Substitutions in an antibody Fv against a KH domain protein

The target is a KH domain-containing protein from the Microgenomates group, possibly a single domain of it.

Target (residues named without a prefix): MKDLLTYILEGIIEKGSFEIEENEENSHVDFKILADPAICGLIIGKGGQTIKSIQTLLRVKGKLEGKSVFVNLEEKNSVKRNFSV

Starting Fv (heavy chain H: and light chain L:, each numbered sequentially): VH: DVQLQESGPSLVKPSQTLSLTCSVTGDSVSKHAWSWIRKFPGNRLEYMGFVDYEGDTFYNPSLKSRISITRDTSKNQYYLDLNSVTTEDTATYYCANGNGEYWGQGTLVTVSA VL: DIVLTQSPATLSVTPGNSVSLSCRASQSVDWRLHWYQQKSHESPRLLIKYIVMPESGIPSRFSGSGSGTDFTLSINSVETEDFGMYFCQQSEELPYTFGGGTKLEIK

In silico complex, binder last:
Amino acid sequence: MKDLLTYILEGIIEKGSFEIEENEENSHVDFKILADPAICGLIIGKGGQTIKSIQTLLRVKGKLEGKSVFVNLEEKNSVKRNFSV
Amino acid sequence: DVQLQESGPSLVKPSQTLSLTCSVTGDSVSKHAWSWIRKFPGNRLEYMGFVDYEGDTFYNPSLKSRISITRDTSKNQYYLDLNSVTTEDTATYYCANGNGEYWGQGTLVTVSA
Amino acid sequence: DIVLTQSPATLSVTPGNSVSLSCRASQSVDWRLHWYQQKSHESPRLLIKYIVMPESGIPSRFSGSGSGTDFTLSINSVETEDFGMYFCQQSEELPYTFGGGTKLEIK
């Protein structure tokens, strides 16, 4: 599952511009994508359509592996991003 | 498991300073941003400000420089000080992590003579 | 400050029916629009972030949509535990702001 997520992201954003954290408990897998704000905007897409598609594909992959999958996104330094003082 | 808990007085007199503590367990205060939010009677929420992982702060201009948010990384706590309170500062006060994923239970602070 | 206007102020619904809650921003919040639930005597609970991304453990009956200035929280087949207050919140511009809320109540 992580390899699929990595492949998809590297196809739409620059390699090395994001990090993926994976946590698995029982049959539940959480992925957290960490990236700078501009990269997050690309991953989310207009109206959130891109991130919804990514989540759908990962859920299908998870079902094939007998696991529930959750894909999360976090902006690096989100509270500071908008206002450098 | 990240948990936040507010503590402090429930009653404060006008013109005094309201001081609250947020105790954090399950994560390090030094690693994230931490916020204070309040809810007024009538269900209006106001974002008060934050302290970030570098110790830099933002304060809502509506508080007119009456606010101070500080932290003590050795105690894993962060704090709200609100100076010169009036009855309009009566609210339930919440601490929360910067992305709003974890919140304390809230503490009602009443400002009354 | 960015003003978030939520409508309706109160929404009465019979459990099992579906509802949509509106949030409109006074200016674009891009993709930084989030939804919270607050039940009586509880803290706010983050439901959905970045328009469409449910938090871990949020039931699939909750979904978000919209872009720019117009956003919707949808609840399919409302359950009795869903009654309470719903707030939108923006993180595009400091100070972050909340909408005035929609009260979801039993019809």

All structures and binding outcomes here are computed predictions, with no affinity measurements to back them.

Problem 1. What does L:Y50K, in CDR-L2, do to the starting design?

Solution. It causes a large predicted loss. L:Y50 rests against target I44 and E75 and hydrogen-bonds to E75, whereas the lysine design cannot be placed reliably. A possible charge pair with E75 apparently cannot replace the ring.

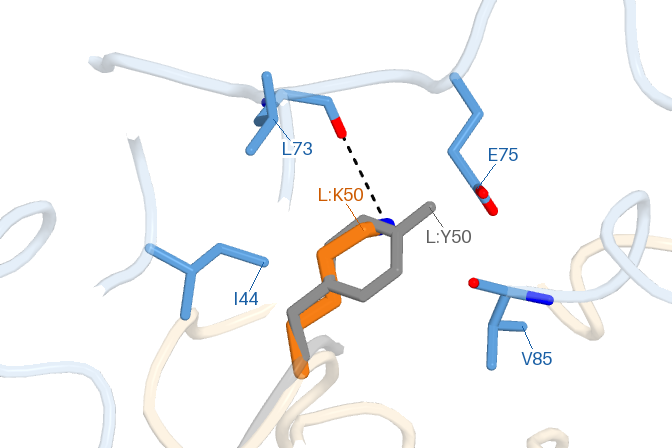
L:Y50K near target I44, L73 and E75, with the old side chain gray, the new one orange and target residues blue. Dashes in these pictures mark polar contacts in a single prediction; some don't hold up in repeat predictions, and the text doesn't count them.

Problem 2. How does the starting design fare with L:Y50V/L:L94I, in CDR-L2 and CDR-L3?

Solution. The predicted loss is large, and no dependable complex emerges. Valine may be too short to cover target I44 and E75, but L:L94, which lay against target F83, changes too, so the blame cannot be divided.

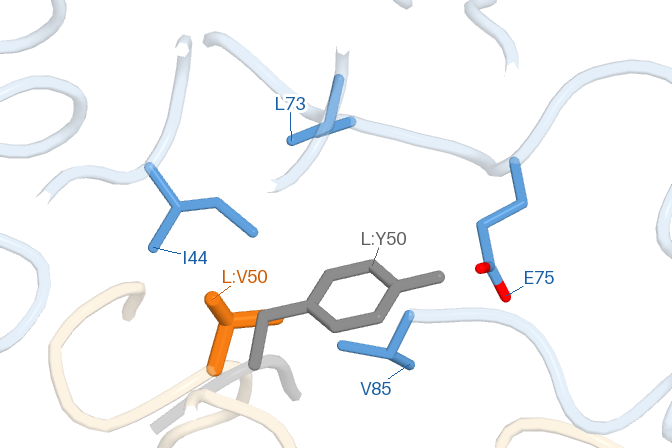
L:Y50V beside target I44, L73 and E75.

Problem 3. What follows from L:Y50D/L:E93L, in the same two loops?

Solution. A large predicted loss follows, with the binding geometry unresolved. L:E93 only grazed target N82 and F83. Replacing the ring with an acid near target E75 is the likelier cause, though it is not tested alone.

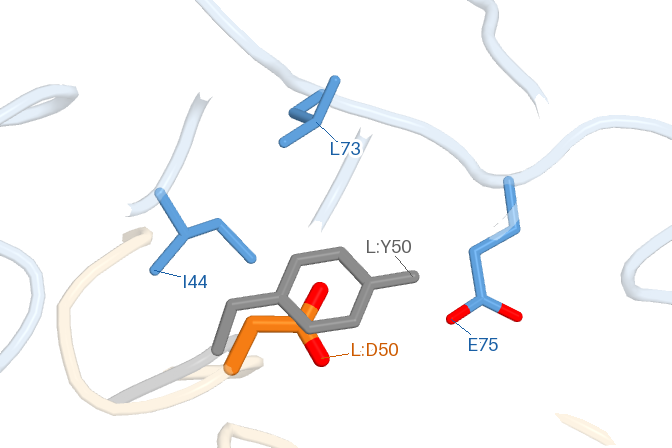
L:Y50D with target I44, L73 and E75.

Problem 4. What is the effect of L:S91F, in CDR-L3?

Solution. This is a large predicted loss, so the starting design stays. L:S91 made a backbone hydrogen bond to target N82. The variant has no trustworthy placement, perhaps because phenylalanine is too bulky here.

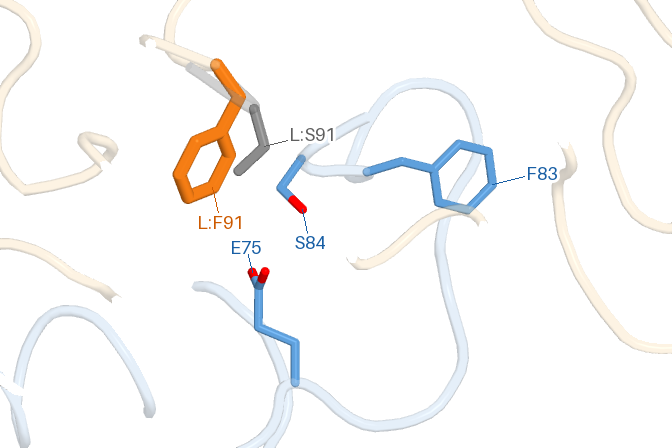
L:S91F near target E75, F83 and S84.

Problem 5. How does L:E55M/L:Y96D, in CDR-L2 and CDR-L3, compare?

Solution. It brings a predicted gain and becomes the best design so far. L:Y96 only brushed target S78, V79 and N82, while L:D96 forms a salt bridge with target R81. Position L:55 stays marginal, near target F70. The Fv shifts, H:F50 leaves target V79, and L:R32 no longer crowds the similarly charged R81. Better charge matching plausibly explains the gain, but neither substitution is isolated.

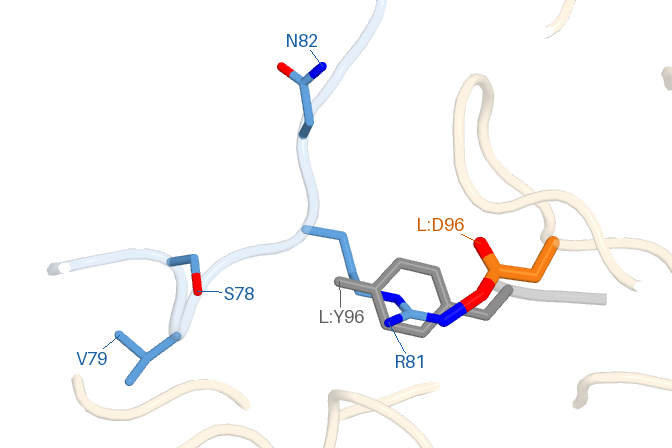
L:Y96D among target S78, V79, R81 and N82.

Problem 6. With that pair carried forward, what does L:S91D do?

Solution. The result is a predicted gain, making this the best design so far. Serine now only skims target R81 and N82, whereas aspartate lies against R81 and forms a salt bridge with it. A compact acid appears well matched to this arginine.

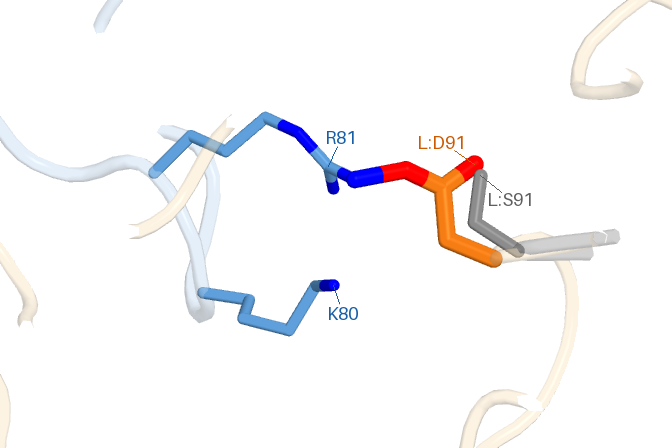
L:S91D beside target K80 and R81.

Problem 7. What happens on adding H:H32T/L:K49M, in CDR-H1 and the light framework?

Solution. There is a large predicted loss. H:H32 leaned on target F83, and L:K49 hydrogen-bonded to target N72 and the L73 backbone. Neither replacement holds a stable contact, and methionine's side chain cannot donate those bonds. Either change could be responsible.

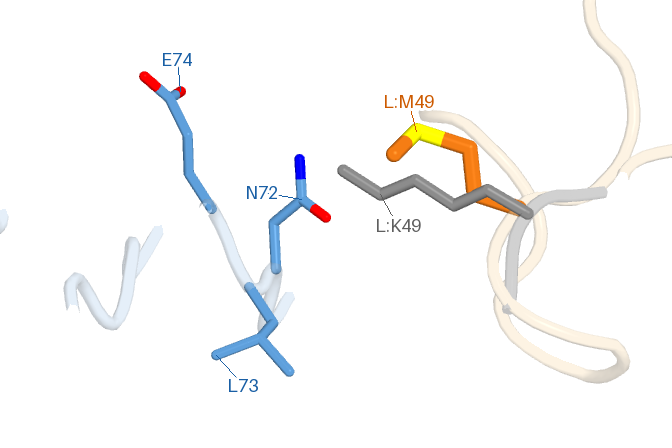
L:K49M near target N72, L73 and E74.

Problem 8. How does H:H32L/L:V52P, in CDR-H1 and CDR-L2, fare?

Solution. It suffers a large predicted loss. H:L32 gives up target F83, while proline keeps valine's contacts with target G48 and K52. Elsewhere, H:N99 gains a hydrogen bond to target E74, L:D96 switches from target K80, its current partner, to R81, and packing disappears between H:F50 and K80 and between L:Y50 and target E75. This scattered rearrangement singles out neither substitution.

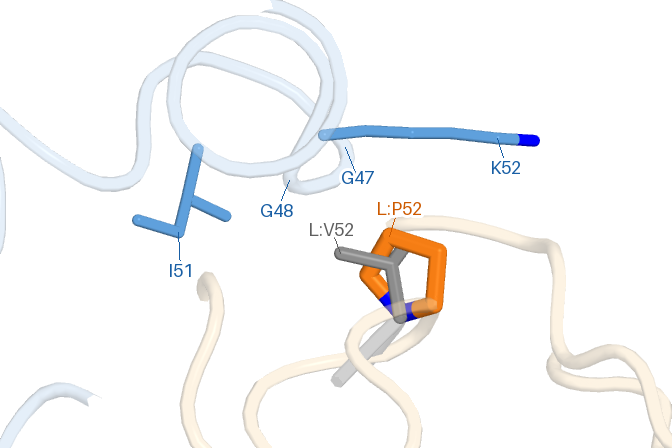
L:V52P with target G47, G48, I51 and K52.

Problem 9. What comes of H:G98E/L:L94E, in CDR-H3 and CDR-L3?

Solution. A predicted loss results. Position H:98 remains peripheral, and the Fv shifts. L:L94 grazed target K80, while L:E94 hydrogen-bonds to the target N82 backbone. Neither new acid finds a salt bridge, so the cost of shedding water may go unpaid.

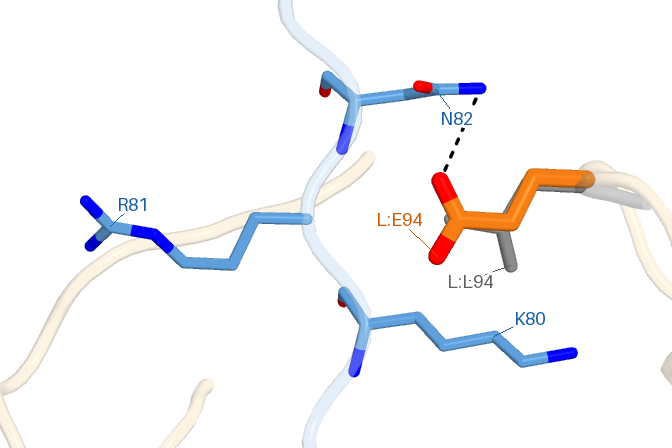
L:L94E near target K80, R81 and N82.

Problem 10. What does L:D91S/L:L94P do in CDR-L3?

Solution. It gives a predicted loss. Serine abandons the salt bridge to target R81, and proline merely brushes target R81, N82 and F83. Undoing the gain of design 6 probably contributes, while proline's share is unknown.

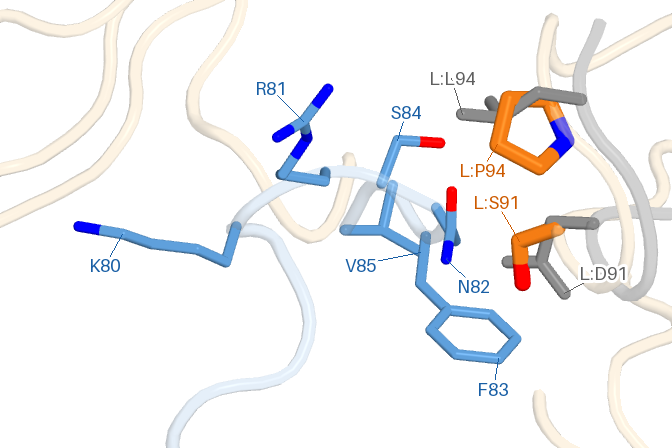
L:D91S/L:L94P alongside target K80 through V85.

Problem 11. How does L:Y50F alone compare with the best design so far?

Solution. Predicted binding is essentially unchanged, and the substitution is not kept. Phenylalanine loses the hydrogen bond to target E75 and the contact with L73, but still covers I44 and E75. The ring therefore seems to matter more than its hydroxyl.

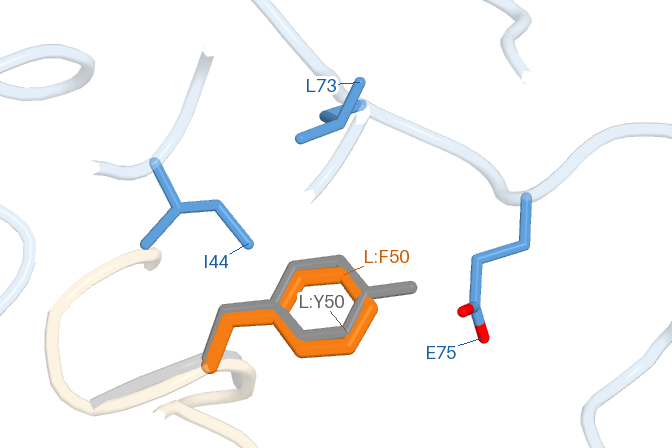
L:Y50F beside target I44, L73 and E75.

Problem 12. What about L:K49L/L:Y50F?

Solution. The pair produces a predicted loss. L:F50 retains the packing against target I44, L73 and E75, but leucine drops lysine's hydrogen bonds to target N72 and L73. Since L:Y50F alone is neutral, L:K49L is the probable cause.

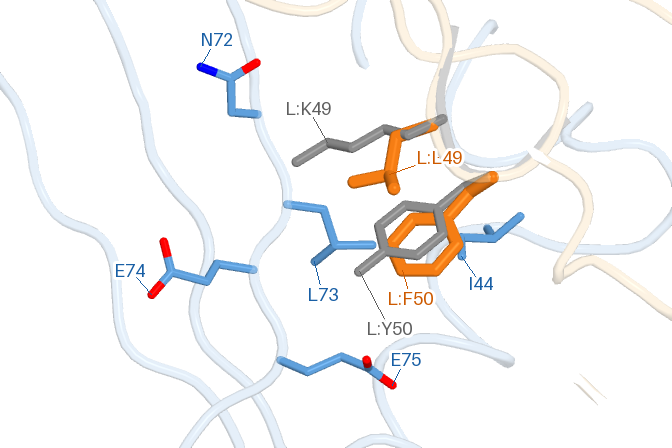
L:K49L/L:Y50F with target I44 and N72 through E75.

Problem 13. What is the effect of H:Y53F, in CDR-H2?

Solution. The prediction stays about level, and tyrosine is retained. H:Y53 touched target N82, while phenylalanine has no lasting contact, suggesting that this interaction contributes little.

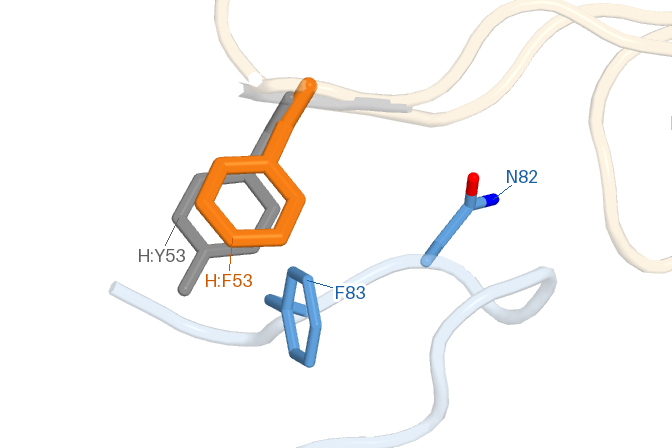
H:Y53F near target N82 and F83.

Problem 14. How does H:N99S/L:D96S, in CDR-H3 and CDR-L3, turn out?

Solution. It is a predicted loss. H:N99 only skimmed target R81, but L:D96 formed a salt bridge with target K80, and neither serine engages steadily. The Fv moves, separating H:F50 from K80. New contacts, including a bridge from H:E54 to K80, apparently fail to compensate.

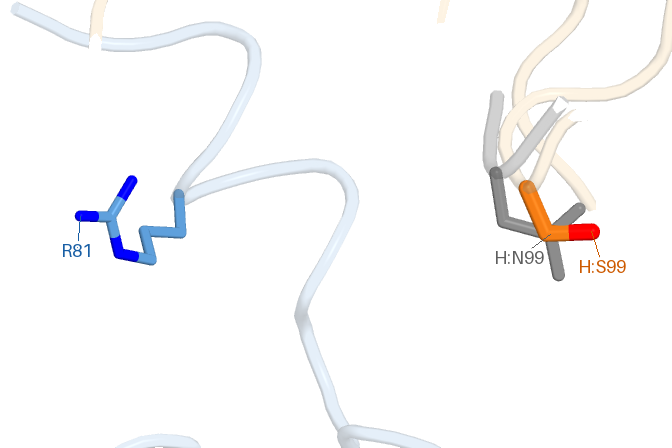
H:N99S beside target R81.

Problem 15. What follows from L:Y50F/L:L94D?

Solution. A predicted gain makes this the best design so far. L:F50 preserves the ring's packing, L:D94 turns a glancing contact with target K80 into a salt bridge, and H:N99 gains a hydrogen bond to target R81, backbone to backbone. With L:Y50F neutral alone, aspartate probably supplies the gain. Glutamate here made no such bridge, possibly because of its length or the accompanying H:G98E.

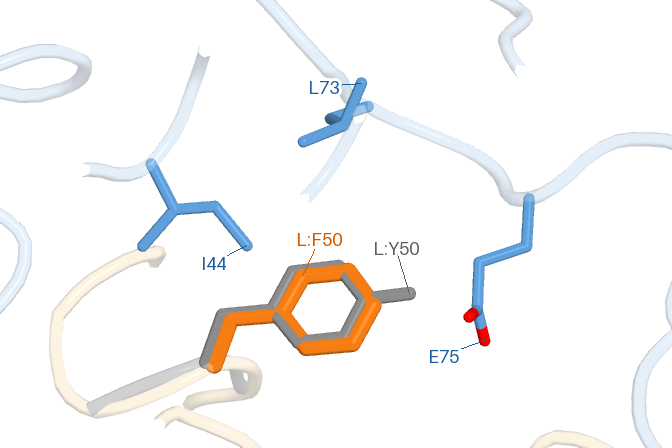
L:Y50F with target I44, L73 and E75.

Problem 16. With both carried forward, what does L:V52S/L:D91N do?

Solution. It leads to a large predicted loss. Serine hydrogen-bonds to the target G48 backbone but loses valine's contact with target K52. Asparagine trades the salt bridge to target R81 for a backbone hydrogen bond to K80, and H:A33 leaves K80. The missing charge and the reduced packing may both matter.

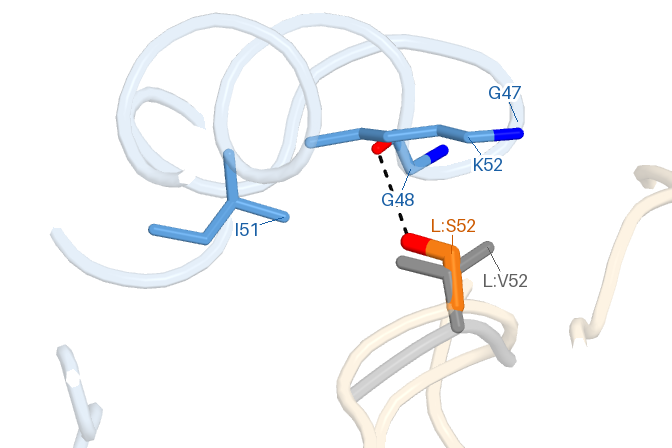
L:V52S among target G47, G48, I51 and K52.

Problem 17. How does L:F50Q fare?

Solution. The predicted loss is large. Glutamine reaches target I44 but not L73 or E75, and several heavy-chain contacts with target V79 through R81 vanish. A flexible polar side chain seems a poor substitute for a flat ring.

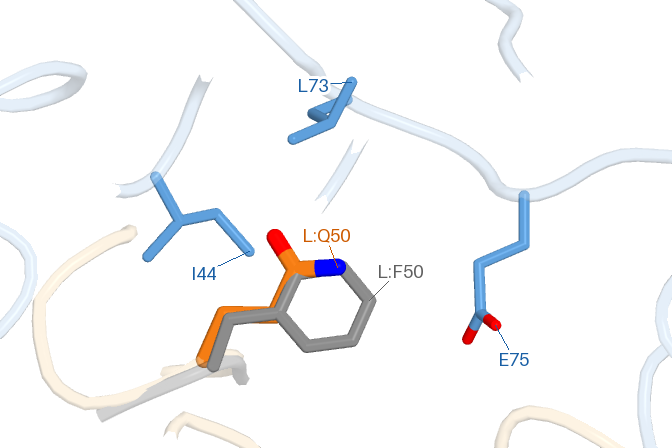
L:F50Q near target I44, L73 and E75.

Problem 18. What happens with L:F50L?

Solution. It too shows a large predicted loss. Of the ring's partners, leucine keeps only target I44, and H:N99 loses its bond to target R81. Hydrophobicity without the ring's breadth appears insufficient.

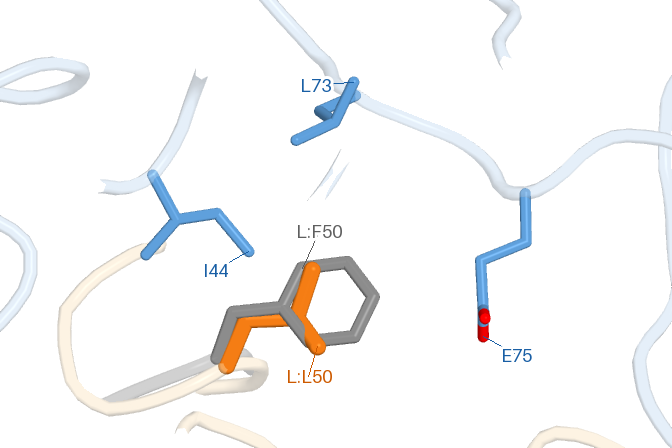
L:F50L beside target I44, L73 and E75.

The best design overall is design 15, which carries L:Y50F/L:E55M/L:S91D/L:L94D/L:Y96D and shows a large predicted gain over the start, with a confidently modelled interface.

Its sequence: VH: DVQLQESGPSLVKPSQTLSLTCSVTGDSVSKHAWSWIRKFPGNRLEYMGFVDYEGDTFYNPSLKSRISITRDTSKNQYYLDLNSVTTEDTATYYCANGNGEYWGQGTLVTVSA VL: DIVLTQSPATLSVTPGNSVSLSCRASQSVDWRLHWYQQKSHESPRLLIKFIVMPMSGIPSRFSGSGSGTDFTLSINSVETEDFGMYFCQQDEEDPDTFGGGTKLEIK

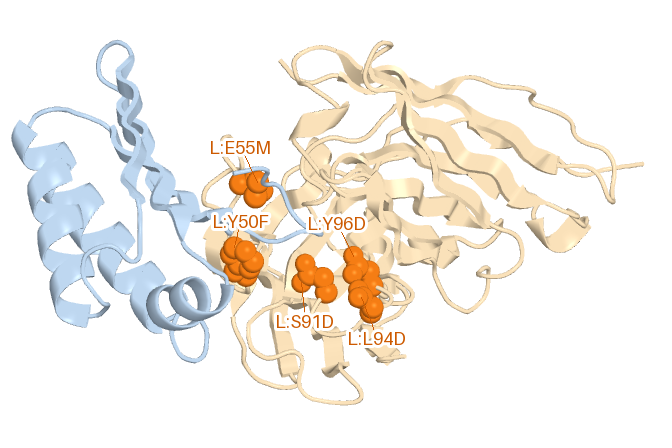
The whole final complex, with the target pale blue, the binder pale orange and side chains that differ from the start as orange spheres.

Against this target, the predictions favor an aromatic ring at L:50, either tyrosine or phenylalanine, spread over target I44, L73 and E75. Beside it they favor lysine at L:49, donating hydrogen bonds to the target strand at N72 and L73. L:W31, L:V52 and L:M53 supply surrounding nonpolar packing, although none is tested alone.

They also favor aspartates at L:91, L:94 and L:96, facing target K80 and R81. The evidence is cleanest for L:91, while L:96 changes only alongside other substitutions. They disfavor nonaromatic residues at L:50, nonpolar ones at L:49, bulk at L:91 and removal of the CDR-L3 aspartates. Added negative charge appears useful where it actually reaches a basic partner.